# Substitutions in a minibinder against a Nonlabens PilT domain protein

The target is the PilT protein domain protein from Nonlabens.

Target sequence: MKLFIDANILIDILTERKPFYNSATAFVTFCLENNYEMVTNTLCISNTYYLGQQIIRNQNITKKKIESINSFCKVEDMTQNQLDTSFQSGFVDFEDALHNACAIENQCTHIITRDKKGFKKSYLKVLTPTLFLTQYDS

Starting binder: MSRERRRAAIYYFVRLLMSSDYEEKVRLLIAILELLGMEPDEEEAKEVLRKGPRDERKAFRRYFRRFVR

Predicted complex (target, then binder):
């Protein structure tokens, strides 16, 4: 099982934002336990650093936490093919279109996000960390 | 080892990776060692973490490689 992790989940983890940190951490734990692949892209990492740094206010700590995220989440490239796919996608939010195109190109089955509405047009399964655990953790 | 203990150890490992607090990292590593059925030693845990990120990664490979393929 291969899961695309949206920036808002990574931000929750990096900033330890309650209550979302607990569900995001439980989700990561479950994926590691079951050897599920977690994938994101360089755009999500950039957004995570930018917003995370505004909260943490320490560049070295923020970069270290990004490195820790990369230890369990593979970071994929943004590509021209993904951009081309995004223009044809019908997505309202163009950034979400890019993430969906990246997930498809990397053979993900799910998108994990707190903003399910932004991925309404995706044919992948779009779940929050809590909803994913409800469906798969028994 | 039970599924509950294995999951708890992985959970504490995720928290350890994300922590920027050395004393919290020590406490988490001790908790992980206990869950793995080891005899934890605060000074041994501190020694692993004191040497820096290289030794944290080496400890991960030693204690958790059977959870990661």
């Amino acid at each position: 099982m291969k899961l695309f992790i949206d920036a808002n989940i990574l931000i929750d983890i990096l900033t330890e934002r309650k209550p979302f940190y607990n569900s995001a951490t439980a989700f990561v734990t479950f994926c590691l336990e079951n050897n599920y692949e977690m994938v994101t892209n360089t755009l999500c990492i950039s957004n995570t650093y930018y917003l995370g740094q505004q909260i943490i206010r320490n560049q070295n700590i923020t970069k270290k936490k990004i490195e820790s995220i990369n230890s369990f989440c593979k970071v994929e490239d943004m590509t021209q093919n993904q951009l081309d796919t995004s223009f044809q996608s019908g997505f309202v939010d163009f950034e979400d279109a890019l993430h969906n195109a990246c997930a498809i190109e990397n053979q993900c089955t799910h998108i994990i996000t707190r903003d399910k509405k932004g991925f309404k047009k995706s044919y992948l399964k779009v779940l929050t960390p809590t909803l994913f655990l409800t469906q798969y953790d028994s | 080892m039970s599924r509950e203990r294995r999951r708890a150890a992985i959970y504490y490992f995720v928290r350890l990776l994300m922590s920027s607090d050395y004393e919290e990292k020590v406490r988490l590593l001790i908790a992980i060692l206990e869950l793995l059925g080891m005899e934890p030693d605060e000074e041994e845990a501190k020694e692993v973490l004191r040497k820096g990120p290289r030794d944290e990664r080496k400890a991960f490979r030693r204690y958790f490689r059977r959870f990661v393929r």

Every structure here is predicted, and each effect on binding is a computational judgment of the modelled interface, not a measurement.

Step 1. The starting binder is the baseline, and its first helix takes four substitutions: Arg3 to Ala, Tyr11 to Phe, Val14 to Ala and Leu17 to Ser. Arg3 forms salt bridges with the target's Glu33 and Asp137. Tyr11 touches target Thr25, Val14 touches Thr25 and Val28, and the Leu17 backbone hydrogen-bonds to target Ser68. The predicted interaction suffers badly, and the variant has no reliable placement on the target. Losing charge and hydrophobic bulk together is a plausible cause, though no single substitution can be blamed.

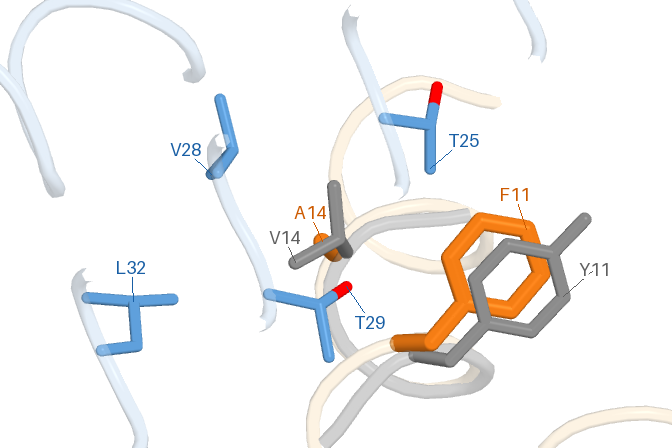
Tyr11 to Phe and Val14 to Ala near target Thr25, Val28 and Thr29, with old side chains gray, new ones orange and target residues blue. Dashes in these pictures mark polar contacts in a single prediction; the text counts only contacts that most of the models share.

Step 2. This step tries Leu28 to Asn in the binder's second helix, where the leucine makes no lasting contact with the target. Binding drops, per the model. Asn28 makes none either, but the binder's Arg3 loses its salt bridge to target Asp137. Asparagine is polar and a poor helix former, so it may unsettle the fold that supports the binding helix.

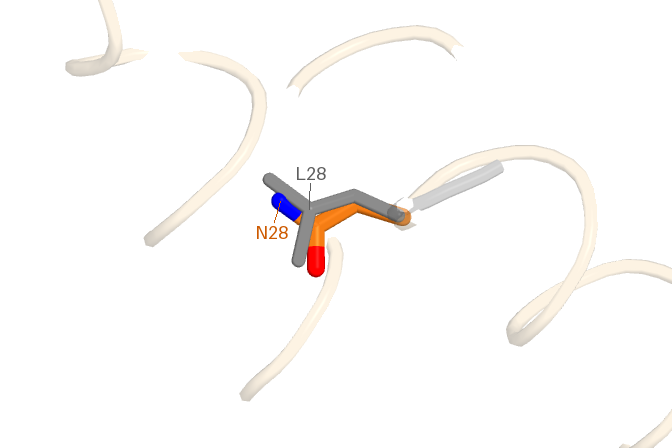
Leu28 to Asn, with no target residue near enough to draw.

Step 3. The binder takes Leu17 to Met, Met18 to Phe, Lys46 to Arg and Phe67 to Tyr. Leu17 has its backbone bond to target Ser68, Met18 lies against target Ile13, Lys65 and Ile69, and the other two have no steady contact. The variant is predicted to outperform the baseline and replaces it, carrying all four substitutions forward. Met17 keeps the bond and rests against target Ser68 and Phe72. Phe18 keeps the old contacts, adds target Leu14, Ser68 and Phe72, and makes a backbone hydrogen bond to Lys65. The ring probably fills this largely hydrophobic patch more fully, although its share of the gain is not isolated.

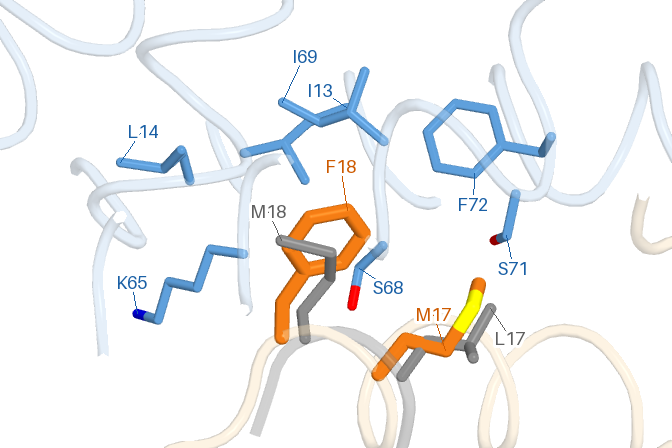
Met18 to Phe and Leu17 to Met with target Ile13, Leu14, Lys65, Ser68, Ile69 and Phe72.

Step 4. The substitutions are Arg3 to Trp, Tyr11 to Trp, Tyr67 to Ala and Arg69 to Leu. Arg3 pairs with target Glu33 and Asp137, Tyr11 now touches target Thr25 and Thr29, and the other two sit in the binder's tail, without steady contact. Introduced into the baseline, the set produces a predicted loss in binding. Trp3 offers only a hydrogen bond to Glu33, and Trp11 keeps Thr29 but not Thr25. A neutral ring cannot complement the acidic pair as arginine does, which may contribute.

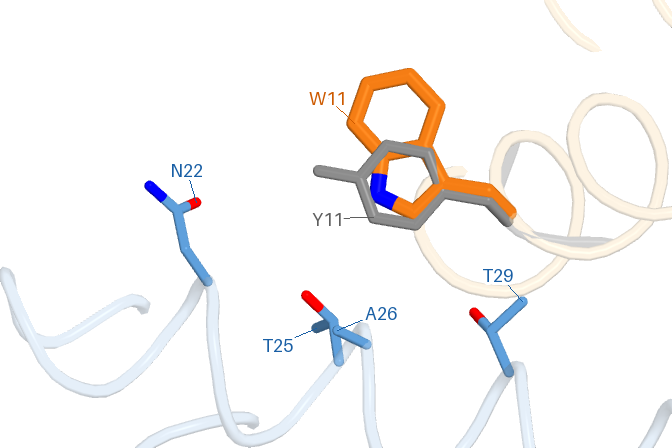
Tyr11 to Trp beside target Asn22, Thr25, Ala26 and Thr29.

Step 5. Next come Arg3 to Lys, Arg7 to Lys and Arg69 to Asp. The first two arginines each bridge to target Glu33 and Asp137, while Arg69 has no regular partner. The modelled interaction suffers greatly, and the binder shifts position. Lys3 only grazes Glu33, and Lys7 still touches Glu33 but bridges only to Asp137. Positive charge alone seems insufficient here, perhaps because arginine's longer, forked side chain can engage neighboring carboxylates more readily than lysine's amine. The new acid in the tail could also play a part.

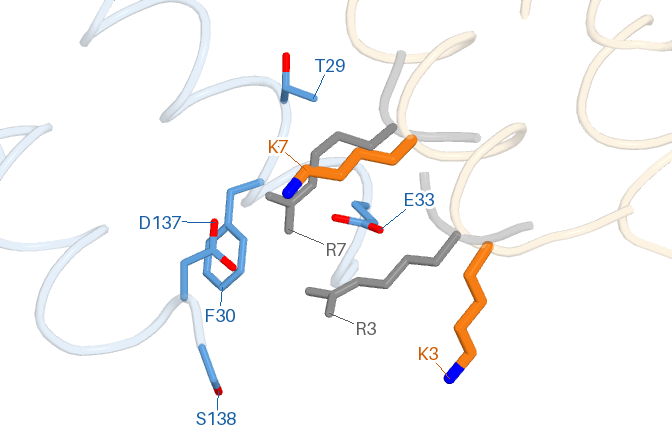
Arg7 to Lys and Arg3 to Lys near target Glu33 and Asp137.

Step 6. This step tries Phe18 to Gln alone, replacing the ring that lies among target Ile13, Leu14, Lys65, Ser68, Ile69 and Phe72. Predicted binding drops steeply, and no dependable bound arrangement emerges. Glutamine is about as long as the original methionine, which did dock, so the likely problem is a polar amide facing hydrophobic side chains.

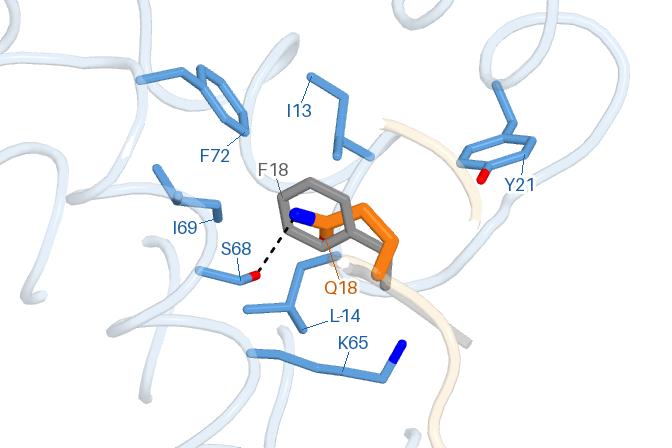
Phe18 to Gln among target Ile13, Leu14, Lys65, Ile69 and Phe72.

Step 7. The binder takes Arg7 to Gln, Arg15 to Glu and Tyr67 to Gln. Arg7 bridges to target Glu33 and Asp137, Arg15 brushes target Tyr21, and Tyr67 has no lasting contact. The variant is computed to perform far worse than the baseline, and its position on the target is uncertain. Glutamine cannot form Arg7's salt bridges, a likely cost, though the charge reversal at binder position 15 may add to it.

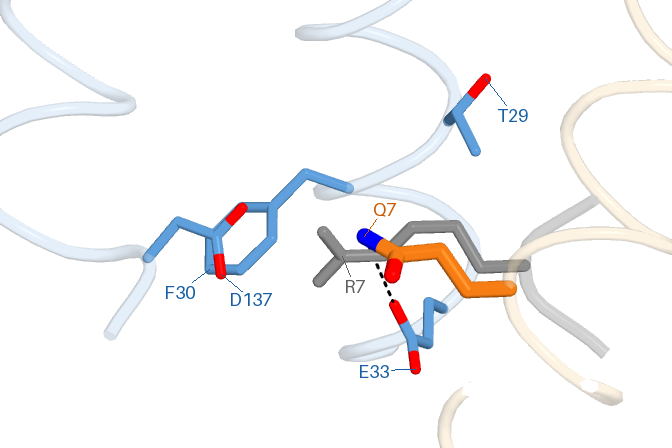
Arg7 to Gln near target Thr29, Glu33 and Asp137.

Step 8. The substitutions are Arg3 to Asn, Arg7 to Asn, Tyr11 to Ile and Met17 to Gln. The arginines pair with target Glu33 and Asp137, Tyr11 touches target Thr25 and Thr29, and Met17 meets target Ser68 and Phe72. Together the changes produce a large predicted loss in binding, leaving no trustworthy model of the complex. Short, neutral asparagines are probably poor partners for the acids, but changes along so much of the helix cannot be separated.

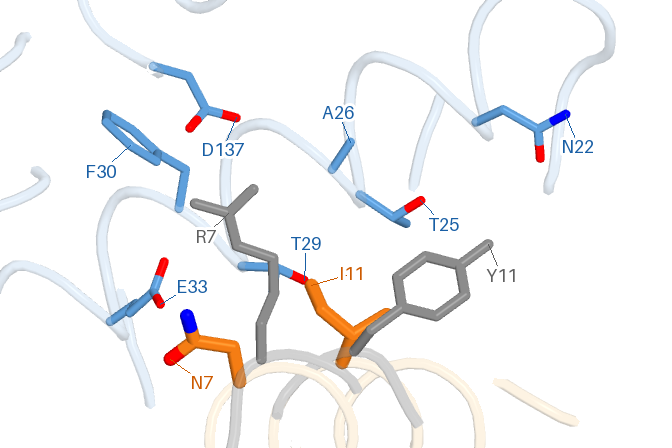
Arg7 to Asn and Tyr11 to Ile near target Thr25, Thr29, Glu33 and Asp137.

Step 9. Here the binder receives Arg3 to Gln, Arg7 to Phe, Met17 to Leu and Phe18 to Trp. The arginines hold the target's acidic pair, Met17 meets target Ser68 and Phe72, and Phe18 fills the patch around target Ile13 and Ile69. The predicted interaction suffers severely, with no convincing docked position. Tryptophan may be too large for the patch, but losing both arginines could explain the result by itself.

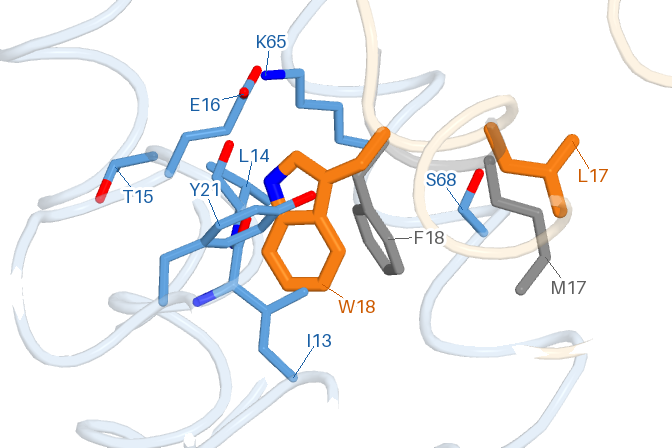
Phe18 to Trp and Met17 to Leu near target Ile13, Leu14, Lys65 and Ser68.

Step 10. This step tries Ile10 to Val, at a first-helix position that touches target Thr29, Leu32 and Glu33. Binding falls, per the model. Val10 keeps Thr29 and Leu32 but no longer reaches Glu33. Valine is just one carbon smaller, which suggests that this spot rewards reach as well as hydrophobicity.

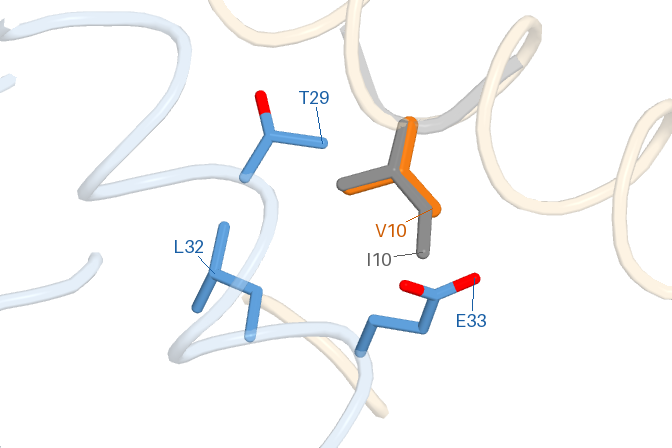
Ile10 to Val against target Thr29, Leu32 and Glu33.

Step 11. The binder takes Arg7 to Thr, Ile10 to Ser, Phe18 to Tyr and Tyr67 to Ile. Arg7 pairs with the target's acids, Ile10 touches target Thr29, Leu32 and Glu33, Phe18 occupies the hydrophobic patch, and Tyr67 has no steady partner. The variant is predicted to perform much worse than the baseline and cannot be placed with confidence. Thr7 and Ser10 give up charge and bulk that earlier steps suggest are needed, so this says little about tyrosine at position 18.

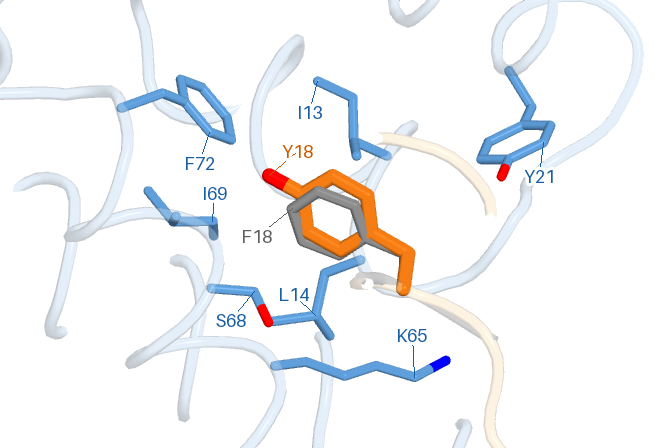
Phe18 to Tyr among target Ile13, Leu14, Tyr21, Ile69 and Phe72.

Step 12. The substitutions are Met17 to Leu, Tyr67 to Glu and Arg69 to Asn. Met17 touches target Ser68 and Phe72, and the two tail residues make no lasting contact. The set produces no net change in predicted binding and is not kept. Leu17 retains both contacts and the backbone bond to Ser68. Either hydrophobic residue seems to serve here, which points to Phe18 as the likelier source of the gain in step 3.

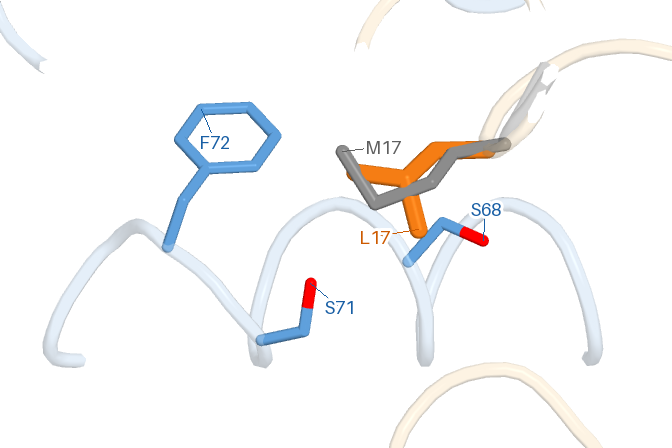
Met17 to Leu beside target Ser68, Ser71 and Phe72.

Step 13. The binder takes Tyr22 to Phe and Ile32 to Val in its second helix, with Arg69 to Asn in its tail. None of these residues steadily touches the target. The predicted interaction benefits, and the variant becomes the baseline with all three substitutions. The new residues also stay off the interface. Elsewhere, binder Arg6 gains a salt bridge to target Glu33, Val14 reaches target Thr29 and Phe18 reaches target Tyr21, while Ile10, Tyr11 and Met17 lose some contact. The helices may settle differently, but the contacts do not clearly explain the gain.

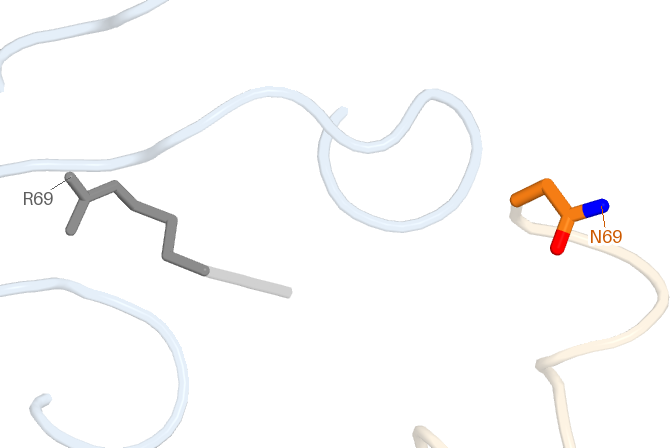
Arg69 to Asn, with no target residue within drawing range.

Step 14. This step tries Ser19 to Ala, Pro53 to Gly and Arg65 to Glu. Ser19, in a loop, grazes target Glu16. Pro53, in the binder's fourth helix, rests against target Glu67 and Ser68, and Arg65 has no regular contact. Modelled binding drops. Ala19 still grazes Glu16, but Gly53 gives up proline's contacts and only skims target Lys64. Trading a rigid ring for flexible glycine plausibly loosens this edge of the interface, though the other substitutions may contribute.

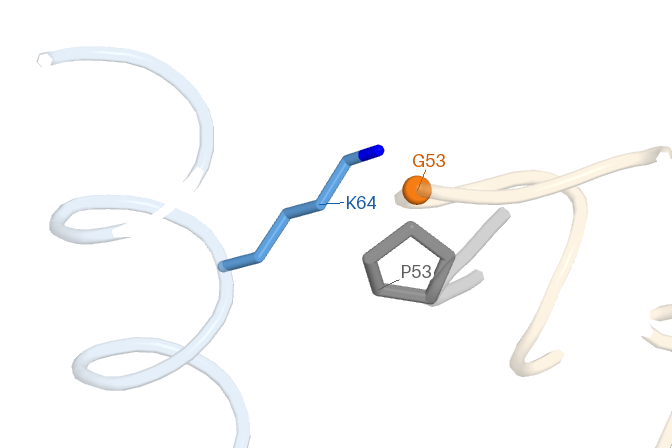
Pro53 to Gly near target Lys64.

Step 15. The only substitution is Arg57 to Tyr in the binder's fourth helix, where the arginine touches target Ser71 and hydrogen-bonds to its backbone. The variant is predicted to perform better than the baseline and takes its place. Tyr57 loses the hydrogen bond but lies against both Ser71 and target Phe72, and binder Met17 regains its contact with Phe72. Covering that aromatic side chain appears to be worth more than the polar bond it displaces.

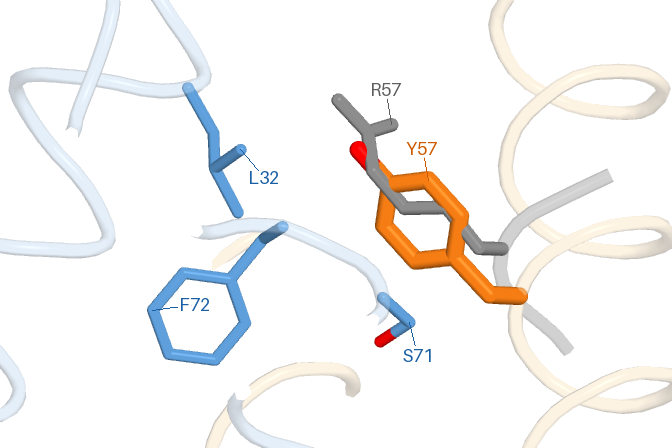
Arg57 to Tyr beside target Leu32, Ser71 and Phe72.

Step 16. The binder receives Val14 to Ile, Ser19 to Ala and Tyr57 to Arg. Val14 touches target Thr25 and Val28, Ser19 brushes target Glu16, and Tyr57 covers target Ser71 and Phe72. The combination produces a large loss in predicted binding. Ile14 adds target Thr29, while Arg57 bonds to the backbone of target Glu67 and leaves Phe72. Undoing step 15 probably explains part of the loss. The larger Ile14 may also nudge the helix, since binder Ser20 loses touch with target Ile61.

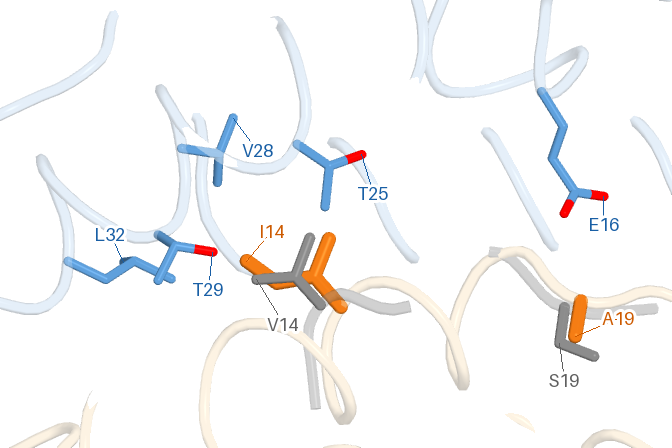
Val14 to Ile and Ser19 to Ala near target Glu16, Thr25, Val28 and Thr29.

Step 17. Ser19 to Ala is made alone, at the loop residue that grazes target Glu16. The predicted interaction is essentially unaffected, and the baseline stands. Ala19 only skims Glu16 and target Lys65, so the serine hydroxyl seems dispensable. The losses in steps 14 and 16 therefore probably come from their other substitutions.

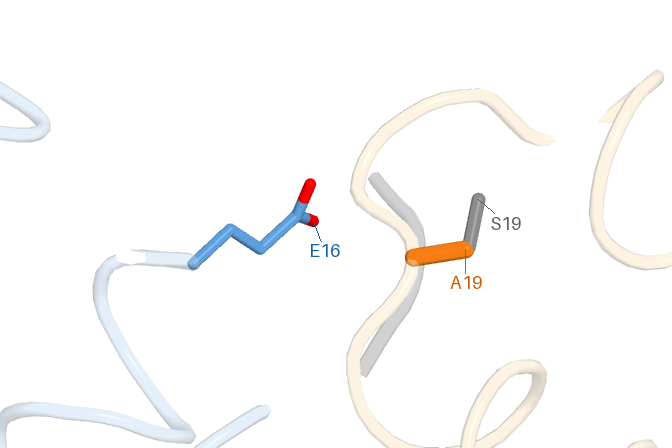
Ser19 to Ala next to target Glu16.

The best design overall comes from step 15 and is predicted to bind far better than the start, with a confidently modelled interface. It carries Leu17 to Met, Met18 to Phe, Tyr22 to Phe, Ile32 to Val, Lys46 to Arg, Arg57 to Tyr, Phe67 to Tyr and Arg69 to Asn.

Final binder: MSRERRRAAIYYFVRLMFSSDFEEKVRLLIAVLELLGMEPDEEEAREVLRKGPRDEYKAFRRYFRRYVN

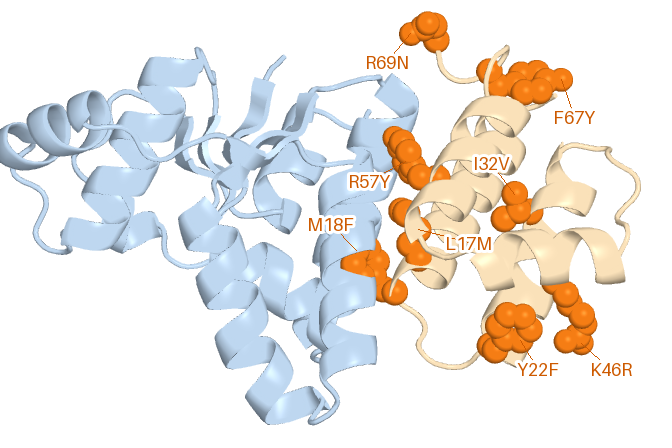
The final complex, with the target pale blue, the binder pale orange and side chains that differ from the start as orange spheres.

For this target, the predictions favor a helix with a charged end and a hydrophobic end. Arginines at binder positions 3 and 7 pair with target Glu33 and Asp137, joined by Arg6 at Glu33. Midway along, binder Ile10 and Val14 fit the target helix running from Thr25 to Glu33. At the far end, Phe18 fills the patch formed by target Ile13, Ile69 and Phe72, with methionine or leucine beside it at position 17. From the fourth helix, Pro53 rests near target Lys64 and Glu67, and Tyr57 covers target Ser71 and Phe72.

The predictions disfavor glutamine at binder position 18, a shorter side chain at 10 and asparagine at 28, despite its lack of direct contact. Every variant that replaces Arg3 or Arg7, even with lysine, also scores lower, as do those that resize Val14 or put glycine at 53, although these substitutions are only tested alongside others.